Designing a nanobody against a Paenibacillus Pleckstrin homology domain-containing protein

Target sequence: MADKFQFNVKVNPAVAMALIKDGMGTGAELLHEELNNVGEGRMIGTLVYERYFLRSGNQAAMVIIADNLQGVCNIRLISAGSSNSMIFKVDWGAGRSFASSVAKILSEYTIE

Starting nanobody, numbered sequentially along the chain: EVQLQASGGGFVQPGGSLRLSCAASGATFSSGVVGWFRQAPGKEREFVSAITLGRSGSHYYADSVKGRFTISRDNSKNTVYLQMNSLRAEDTATYYCAWFRSRGSRGFKDYWGQGTQVTVSS

Computed backbone of the complex, before any changes:
């Protein structure tokens, strides 16, 4: 099962991806990175992370899509755990999800 | 107080080169992202290039400058550079550097330098 969360930021997709990569540190493994330029300053970027939770032995994956195709940079976060969905919720610890980690990294740049 | 100073602009003929510098004072470039942006008269500010300061060390370029511009970092001088080669008239703009600084639990904060003018004209 996958969770989805999205929000807008005031920086372009390349800067957003760079901020995410810098903020994620060593707690998650970057499995895939892609940035496609579609012209006129419009871009779509994809990051795929895997995070392993040593205390529980569980893991989660997150797909992060950043694009400014409609003008403002939109961040879409899709996270999934193992086939046991309870592991996904329990193993995120003290209320911190994969999605909330990315949202915190970008919090000062988020537009409401 | 953190301040960024962008410098190295000037007049240059088409095909020429310039190196811009973004020097930080009040803090060491240690984490986050430094980006270069430019704004020509009557146009919106646009992204040029960025470099991550942390472990990843990634570089990003706008398509219009790929292959001609190179972003780099010199930690000993607390400075980020933009080497601009094969300059064209369309590169004429005021160039700004910005530090999207990661401050740990305090969150990200951006700092912007004053611009430096680049004029490409024959």

All structures and binding outcomes here are computational predictions, and none has been measured.

1. Problem: Binder Gly32 in CDR1 grazes target Asp22, and Phe100 in CDR3 packs against target Val11, Val15 and Tyr109. Should I prioritize Gly32 to Tyr with Phe100 to Glu?

Solution: No, predicted binding falls sharply, and no reliable pose emerges. A charge on that hydrophobic patch may be costly, as may bulk at position 32.

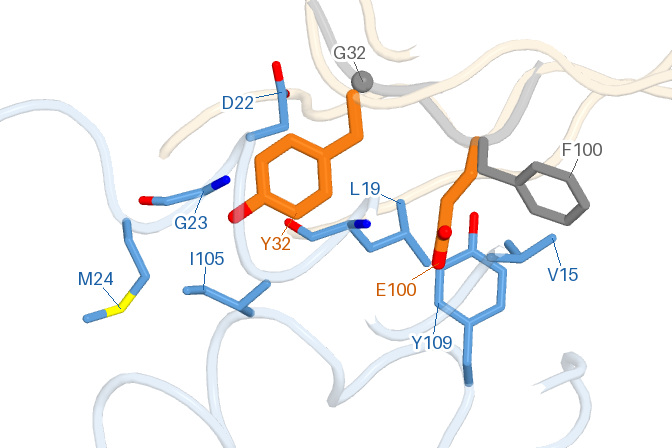
Phe100 to Glu and Gly32 to Tyr on the parent's pose near target Val15, Asp22 and Tyr109, with old side chains gray, new ones orange and target residues blue. Only one of the repeated predictions is pictured each time, with dashes for its possible hydrogen bonds; the text goes by what most predictions agree on, which may be fewer bonds.

2. Problem: Binder Ser58 in CDR2 hydrogen-bonds to target Lys21. In CDR3, Arg101 brushes target Tyr109, and Phe108 rests on target Leu19, Ile105, Glu108 and Tyr109. Does combining Ser58 to Trp, Arg101 to Met and Phe108 to Trp sacrifice predicted binding strength?

Solution: Yes, heavily. The variant cannot be placed with confidence. Two tryptophans may crowd the interface, though no single swap can be blamed.

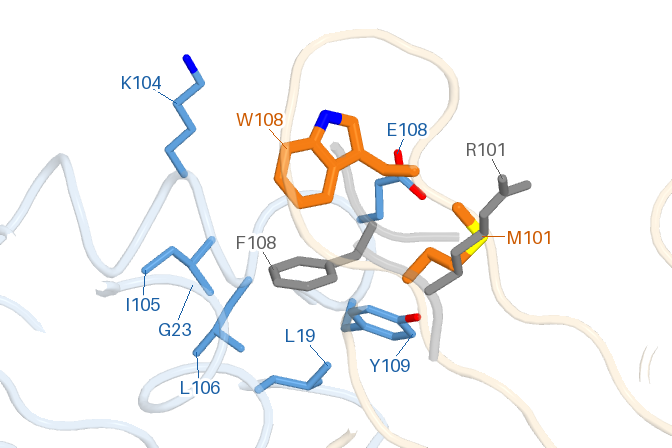
Phe108 to Trp and Arg101 to Met on the parent's pose, near target Leu19, Ile105 and Tyr109.

3. Problem: Binder Ser58 bonds to target Lys21, while Arg106 in CDR3 just reaches target Glu108. Is the predicted effect of swapping both to Leu positive, negative or null?

Solution: Strongly negative, with no dependable pose. Both swaps put a greasy side chain beside a target charge, and leucine cannot replace the serine's hydrogen bond, which may contribute.

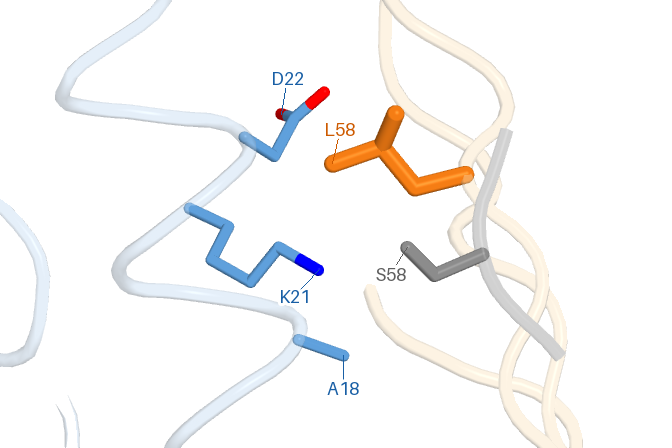
Ser58 to Leu beside target Ala18, Lys21 and Asp22.

4. Problem: Binder Val33 in CDR1 sits against Ala18 and Leu19 on a target helix. Is Val33 to Met a predicted gain, a loss or neutral?

Solution: A large loss, and the pose becomes uncertain. Methionine is also hydrophobic, so the likely trouble is shape: its longer chain may not fit where compact valine does.

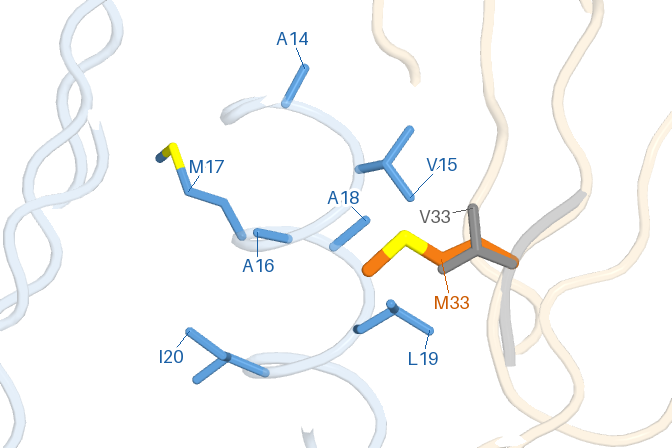
Val33 to Met on the parent's pose, near target Val15, Ala18 and Leu19.

5. Problem: Binder Gly32 makes only glancing contact with target Asp22. Does Gly32 to Asn deserve priority?

Solution: No, expected binding drops steeply, leaving no credible pose. Even a modest side chain is costly here, suggesting that the loop needs glycine's small size or backbone freedom.

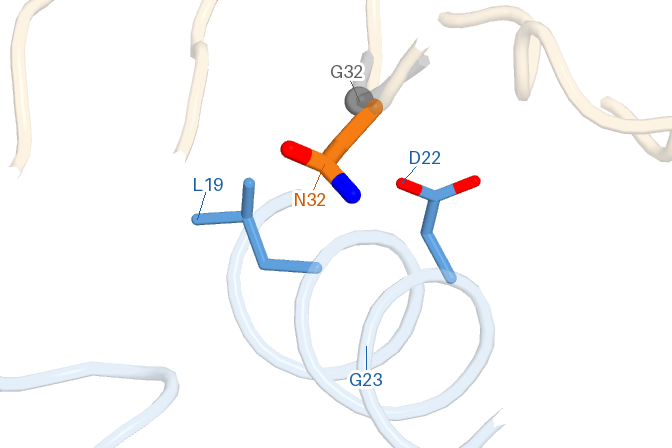
Gly32 to Asn on the parent's pose, near target Leu19, Asp22 and Gly23.

6. Problem: Binder Ser56 in CDR2 skims target Lys21, and Phe108 packs against target Leu19, Ile105, Glu108 and Tyr109. Do Ser56 to Thr and Phe108 to Tyr cost predicted strength?

Solution: No, it is roughly preserved, and the parent sequence stays. Thr56 hydrogen-bonds to target Asp22. Tyr108 keeps target Glu108 and Tyr109 but trades Leu19 and Ile105 for Lys10 and Val11, so gains and losses may cancel.

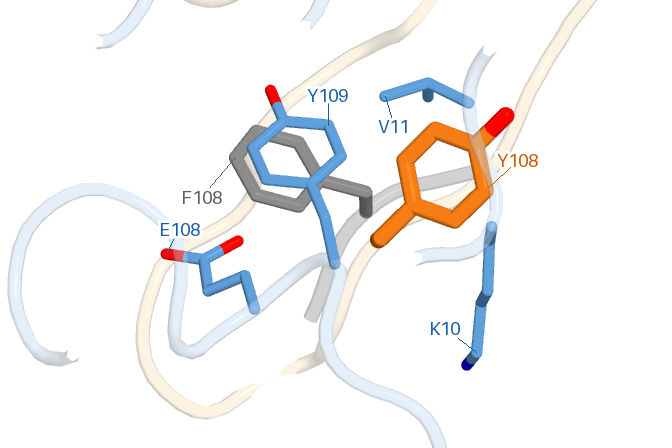
Phe108 to Tyr near target Lys10, Val11, Glu108 and Tyr109, with the parent laid onto the variant's pose.

7. Problem: In CDR3, binder Ser102 lightly touches target Asp22, and Arg103 forms a salt bridge with target Glu108. Which way do Ser102 to Tyr and Arg103 to Asn move predicted affinity?

Solution: Far downward, with no trustworthy pose. Asparagine cannot form the salt bridge and tyrosine adds bulk, but their effects cannot be separated.

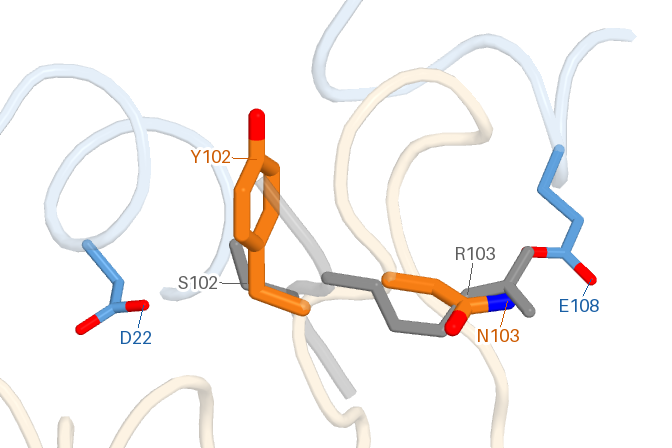
Ser102 to Tyr and Arg103 to Asn near target Asp22 and Glu108.

8. Problem: Binder Phe100 covers target Val11, Val15 and Tyr109, and binder Lys109 grazes that same tyrosine. How should I label Phe100 to Ile with Lys109 to Arg: gain, loss or neutral?

Solution: A large predicted loss, without a settled pose. Both swaps keep their chemical class, so shape may matter, perhaps isoleucine's branch next to the backbone.

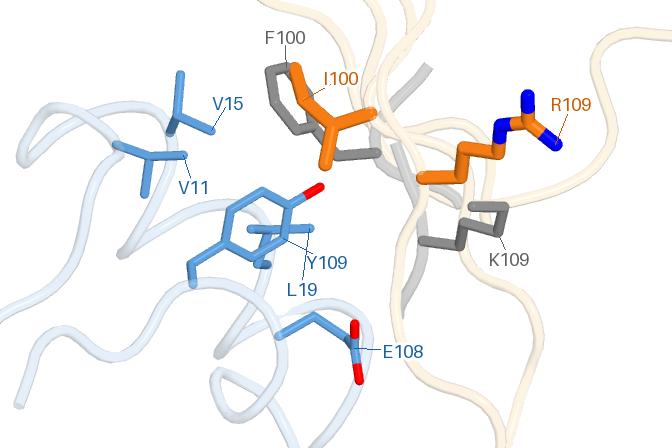
Phe100 to Ile and Lys109 to Arg near target Val11, Val15 and Tyr109.

9. Problem: Binder Gly32 lies at the edge of target Asp22, and Phe108 leans on target Leu19, Ile105, Glu108 and Tyr109. Should I prioritize Gly32 to Phe with Phe108 to Tyr?

Solution: No, predicted binding falls, and the pose is unreliable. Tyr108 is tolerated in variant 6, so suspicion rests on replacing the glycine.

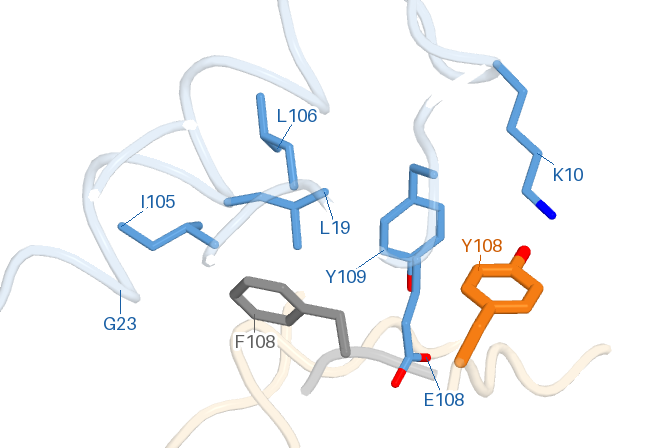
Phe108 to Tyr on the parent's pose, near target Leu19, Ile105 and Tyr109.

10. Problem: Binder Leu53 in CDR2 and Ser102 both brush target Asp22, while Phe100 contacts target Val11, Val15 and Tyr109. Do Leu53 to Phe, Phe100 to Gly and Ser102 to Asn together sacrifice modelled strength?

Solution: Yes, a great deal, and no convincing pose remains. Glycine probably leaves the hydrophobic patch uncovered, though the other swaps may share the blame.

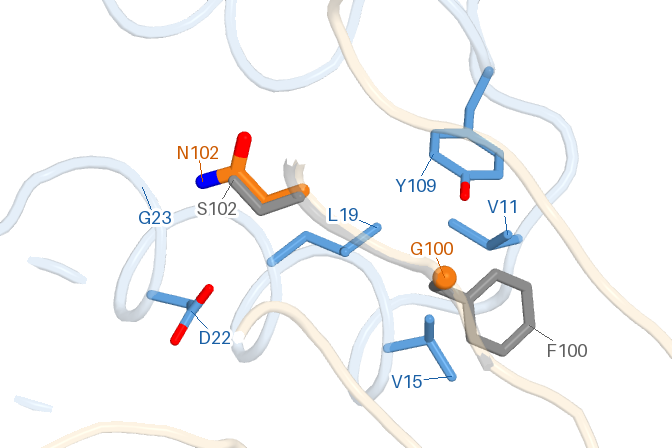
Phe100 to Gly and Ser102 to Asn on the parent's pose, near target Val15, Asp22 and Tyr109.

11. Problem: Binder Arg103 pairs with target Glu108, and Phe108 packs against target Leu19, Ile105, Glu108 and Tyr109. Is the predicted effect of swapping both to Gly positive, negative or null?

Solution: Positive, and this becomes the parent sequence. Gly103 makes a backbone-to-backbone hydrogen bond with target Ile105, while the backbones of Gly108 and Arg101 bond to target Tyr109. Binder Asp110 gains a salt bridge to target Lys10, and framework Asp63 a hydrogen bond to target Asn37. Shedding two large side chains plausibly lets CDR3 settle closer to the target's C-terminal helix.

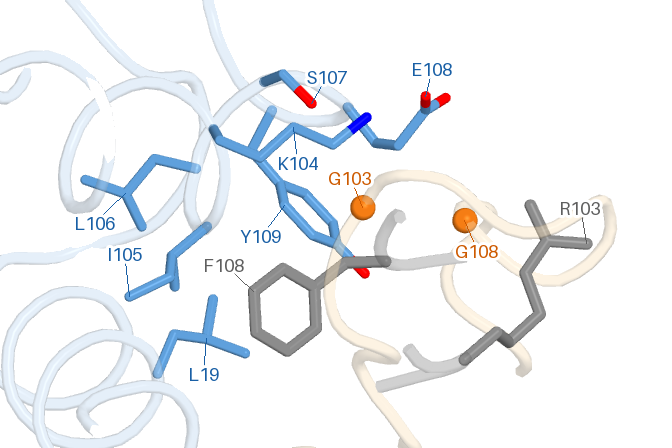
Phe108 to Gly and Arg103 to Gly near target Ile105, Glu108 and Tyr109.

12. Problem: Binder Phe100 now packs against target Val11, Val15, Leu19 and Tyr109, and Ser102 skims target Leu19, Asp22 and Ile105. Is Phe100 to Leu with Ser102 to Pro a gain, a loss or neutral?

Solution: A large predicted loss, with the pose in doubt. A smaller side chain and a stiffer backbone arrive together, and the contacts do not reveal what goes wrong.

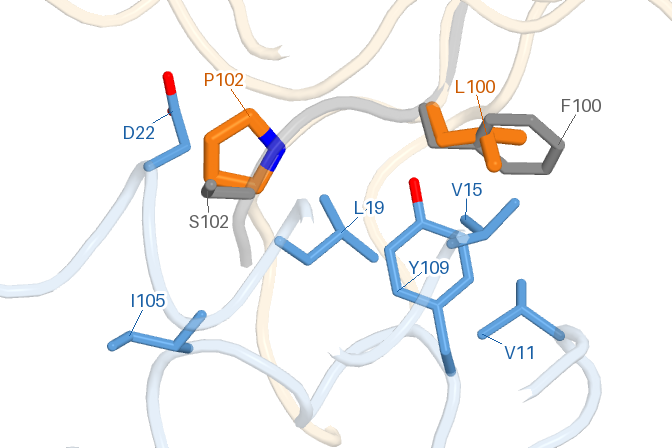
Phe100 to Leu and Ser102 to Pro on the parent's pose, near target Leu19, Ile105 and Tyr109.

13. Problem: Binder Ser56 just reaches target Lys21, and Phe100 spans target Val11, Val15, Leu19 and Tyr109. Are Ser56 to Asp and Phe100 to Leu worth prioritizing?

Solution: Yes, predicted binding rises, and both swaps enter the parent sequence. Asp56 forms a salt bridge with target Lys21, while Leu100 packs only against target Tyr109. Binder Asp110 trades its Lys10 bridge for a hydrogen bond to that tyrosine, and Asp63 lets go of target Asn37. The new charge pair may outweigh the lost contacts, but neither swap is tested alone.

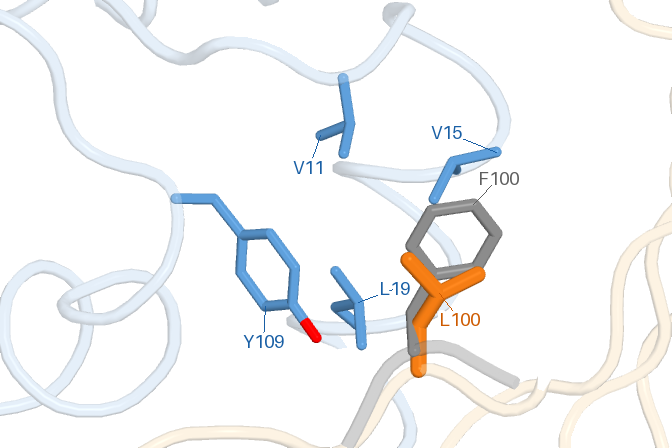
Phe100 to Leu near target Val11, Val15, Leu19 and Tyr109.

14. Problem: Binder Asp110 in CDR3 hydrogen-bonds to target Tyr109 and rests against it. Does Asp110 to Glu sacrifice predicted strength?

Solution: No, it improves, and the swap is carried forward. Glu110 still packs against the tyrosine and forms a salt bridge with target Lys10. Its extra methylene probably gives it the reach to do both.

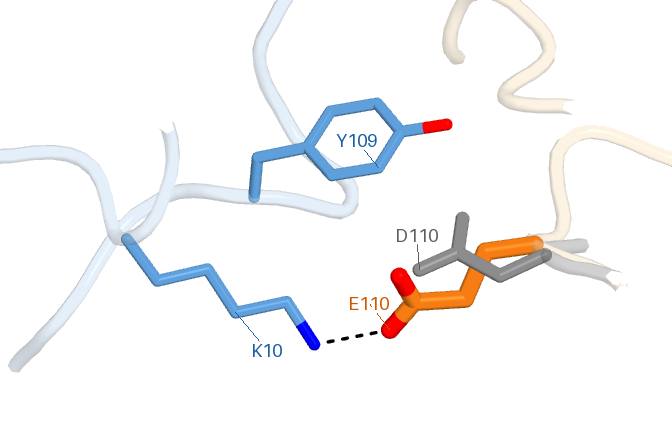
Asp110 to Glu beside target Lys10 and Tyr109.

15. Problem: Binder Gly103 shares a backbone hydrogen bond with target Ile105, and Gly108 now only grazes target Glu108. What do Gly103 to Ala and Gly108 to Tyr do to predicted affinity?

Solution: The effect is strongly negative. Tyr108 packs against target Leu19, Ile105 and Tyr109 and hydrogen-bonds to Asp22 and the backbones of Leu19 and Gly23. Yet Ala103 has no steady contact, and binder Arg101, Ser102 and Glu110 lose their holds on target Tyr109, Ile105 and Lys10, respectively. The added bulk seems to displace the loop, costing more than the ring gains.

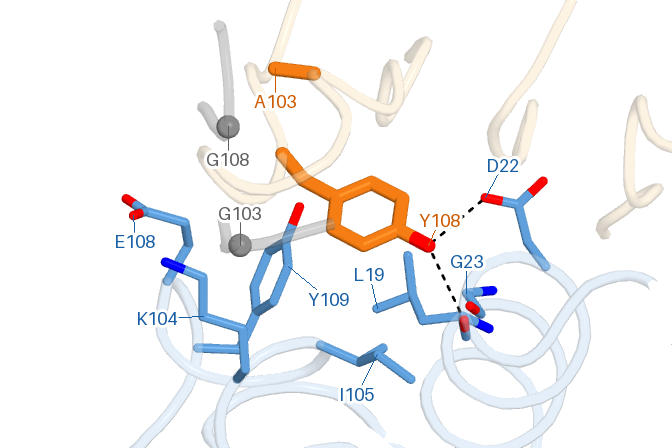
Gly108 to Tyr and Gly103 to Ala near target Leu19, Asp22, Ile105 and Tyr109.

16. Problem: Binder Val34 in CDR1 has no steady target contact, Leu53 brushes target Asp22, and Ser102 packs against target Ile105. Do Val34 to Leu, Leu53 to Ala and Ser102 to Pro make a gain, a loss or neither?

Solution: A predicted gain, and all three join the parent sequence. Leu34 and Ala53 add no contacts, and Pro102 only skims target Leu19 and Ile105. Framework Phe47 picks up packing with target Met43, while Asp56 loses its salt bridge. These contacts hardly explain the gain, which may come from loop shape. Given variant 12, proline's effect appears to depend on the surrounding sequence.

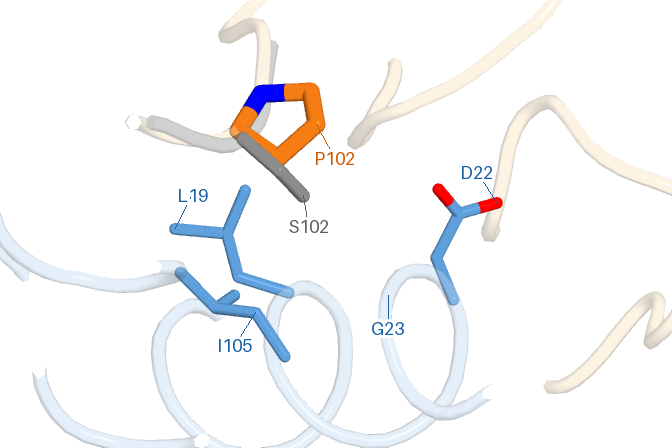
Ser102 to Pro near target Leu19, Asp22 and Ile105.

17. Problem: Binder Leu100 lies against target Tyr109. Should I prioritize Leu100 to Gln?

Solution: No, predicted binding falls steeply, and no reliable pose is found. Glutamine is similar in size but polar, suggesting that this site needs a hydrophobic side chain.

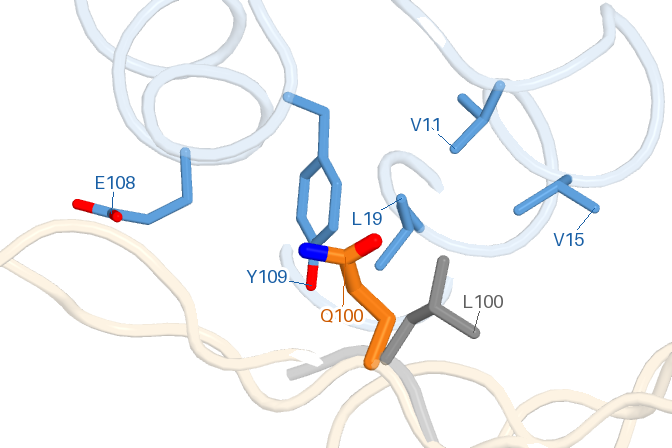
Leu100 to Gln on the parent's pose, near target Val11, Val15 and Tyr109.

18. Problem: Binder Ser31 in CDR1 grazes target Asp22, and Asp56 grazes target Lys21. Glu110 pairs with target Lys10 and packs against Tyr109. Do Ser31 to Asn, Asp56 to Ser and Glu110 to Arg cost predicted strength?

Solution: Yes, so the parent sequence stays. Asn31 remains peripheral, and Ser56 has no steady contact. Arg110 keeps the tyrosine packing but brings a positive charge near target Lys10. That repulsion is the likeliest cause, despite new contacts from binder Pro102 and Lys109.

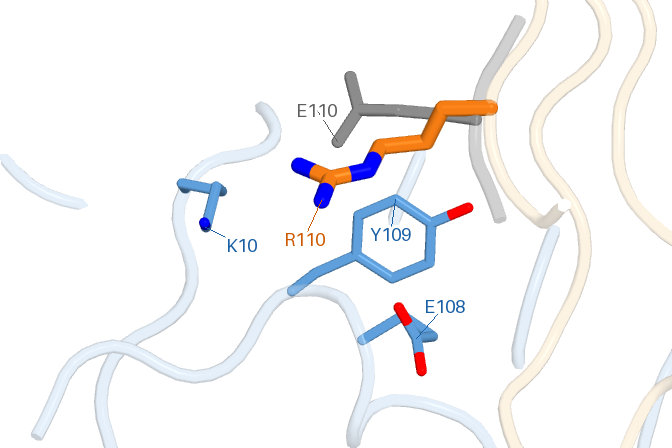
Glu110 to Arg near target Lys10, Glu108 and Tyr109.

19. Problem: Binder Val33 still packs against target Ala18 and Leu19. Is the predicted effect of Val33 to Pro positive, negative or null?

Solution: Strongly negative, with no credible pose. Proline is compact but constrains the backbone and lacks an amide hydrogen. Together with the methionine result, this suggests that valine's particular shape matters.

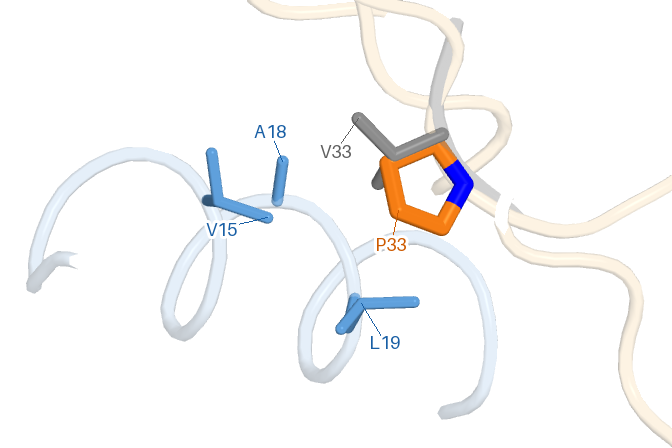
Val33 to Pro on the parent's pose, near target Val15, Ala18 and Leu19.

The best design is variant 16, which has a confidently modelled interface and is predicted to bind far better than the start. It carries Val34 to Leu, Leu53 to Ala, Ser56 to Asp, Phe100 to Leu, Ser102 to Pro, Arg103 to Gly, Phe108 to Gly and Asp110 to Glu.

Final sequence: EVQLQASGGGFVQPGGSLRLSCAASGATFSSGVLGWFRQAPGKEREFVSAITAGRDGSHYYADSVKGRFTISRDNSKNTVYLQMNSLRAEDTATYYCAWLRPGGSRGGKEYWGQGTQVTVSS

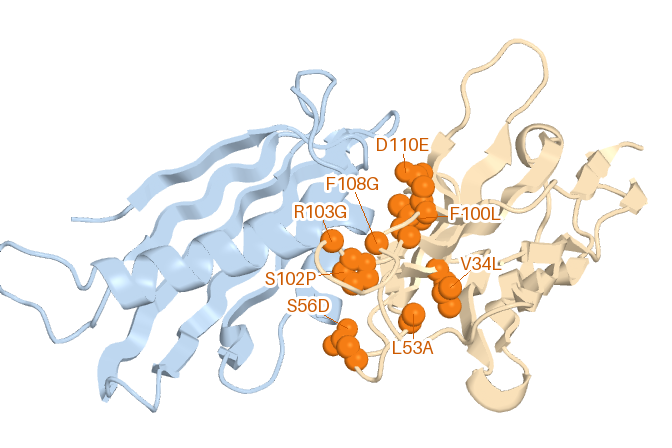
The whole final complex, with the target pale blue, the binder pale orange and side chains that differ from the start as orange spheres.

Along the target helix from Ala14 to Asp22, the predictions favor a close fit by small binder residues. Val33 packs against target Ala18 and Leu19, Thr52 meets Ala18 and Asp22, and the backbones of Gly32 and Gly54 bond to Asp22. Binder Ser58 supplies a hydroxyl for target Lys21.

The binder's framework also contributes, though no variant tests it. Phe47 covers target Asn12, Ala14, Val15 and Met43. Tyr60 packs against target Ala14, Ala18 and Leu35 and bonds to Lys21 and Glu33, while Asp63 bonds to target Asn37.

In CDR3, the predictions favor hydrophobic Leu100 against target Tyr109 and an acidic Glu110 long enough to reach target Lys10. They also favor glycines at binder positions 103 and 108, which seem to let the loop's backbone bond to target Ile105 and Tyr109.

They argue against replacing binder Gly32 or Val33, putting a polar residue at binder position 100, placing positive charge opposite target Lys10, or adding bulk to CDR3 at the expense of its backbone hydrogen bonds.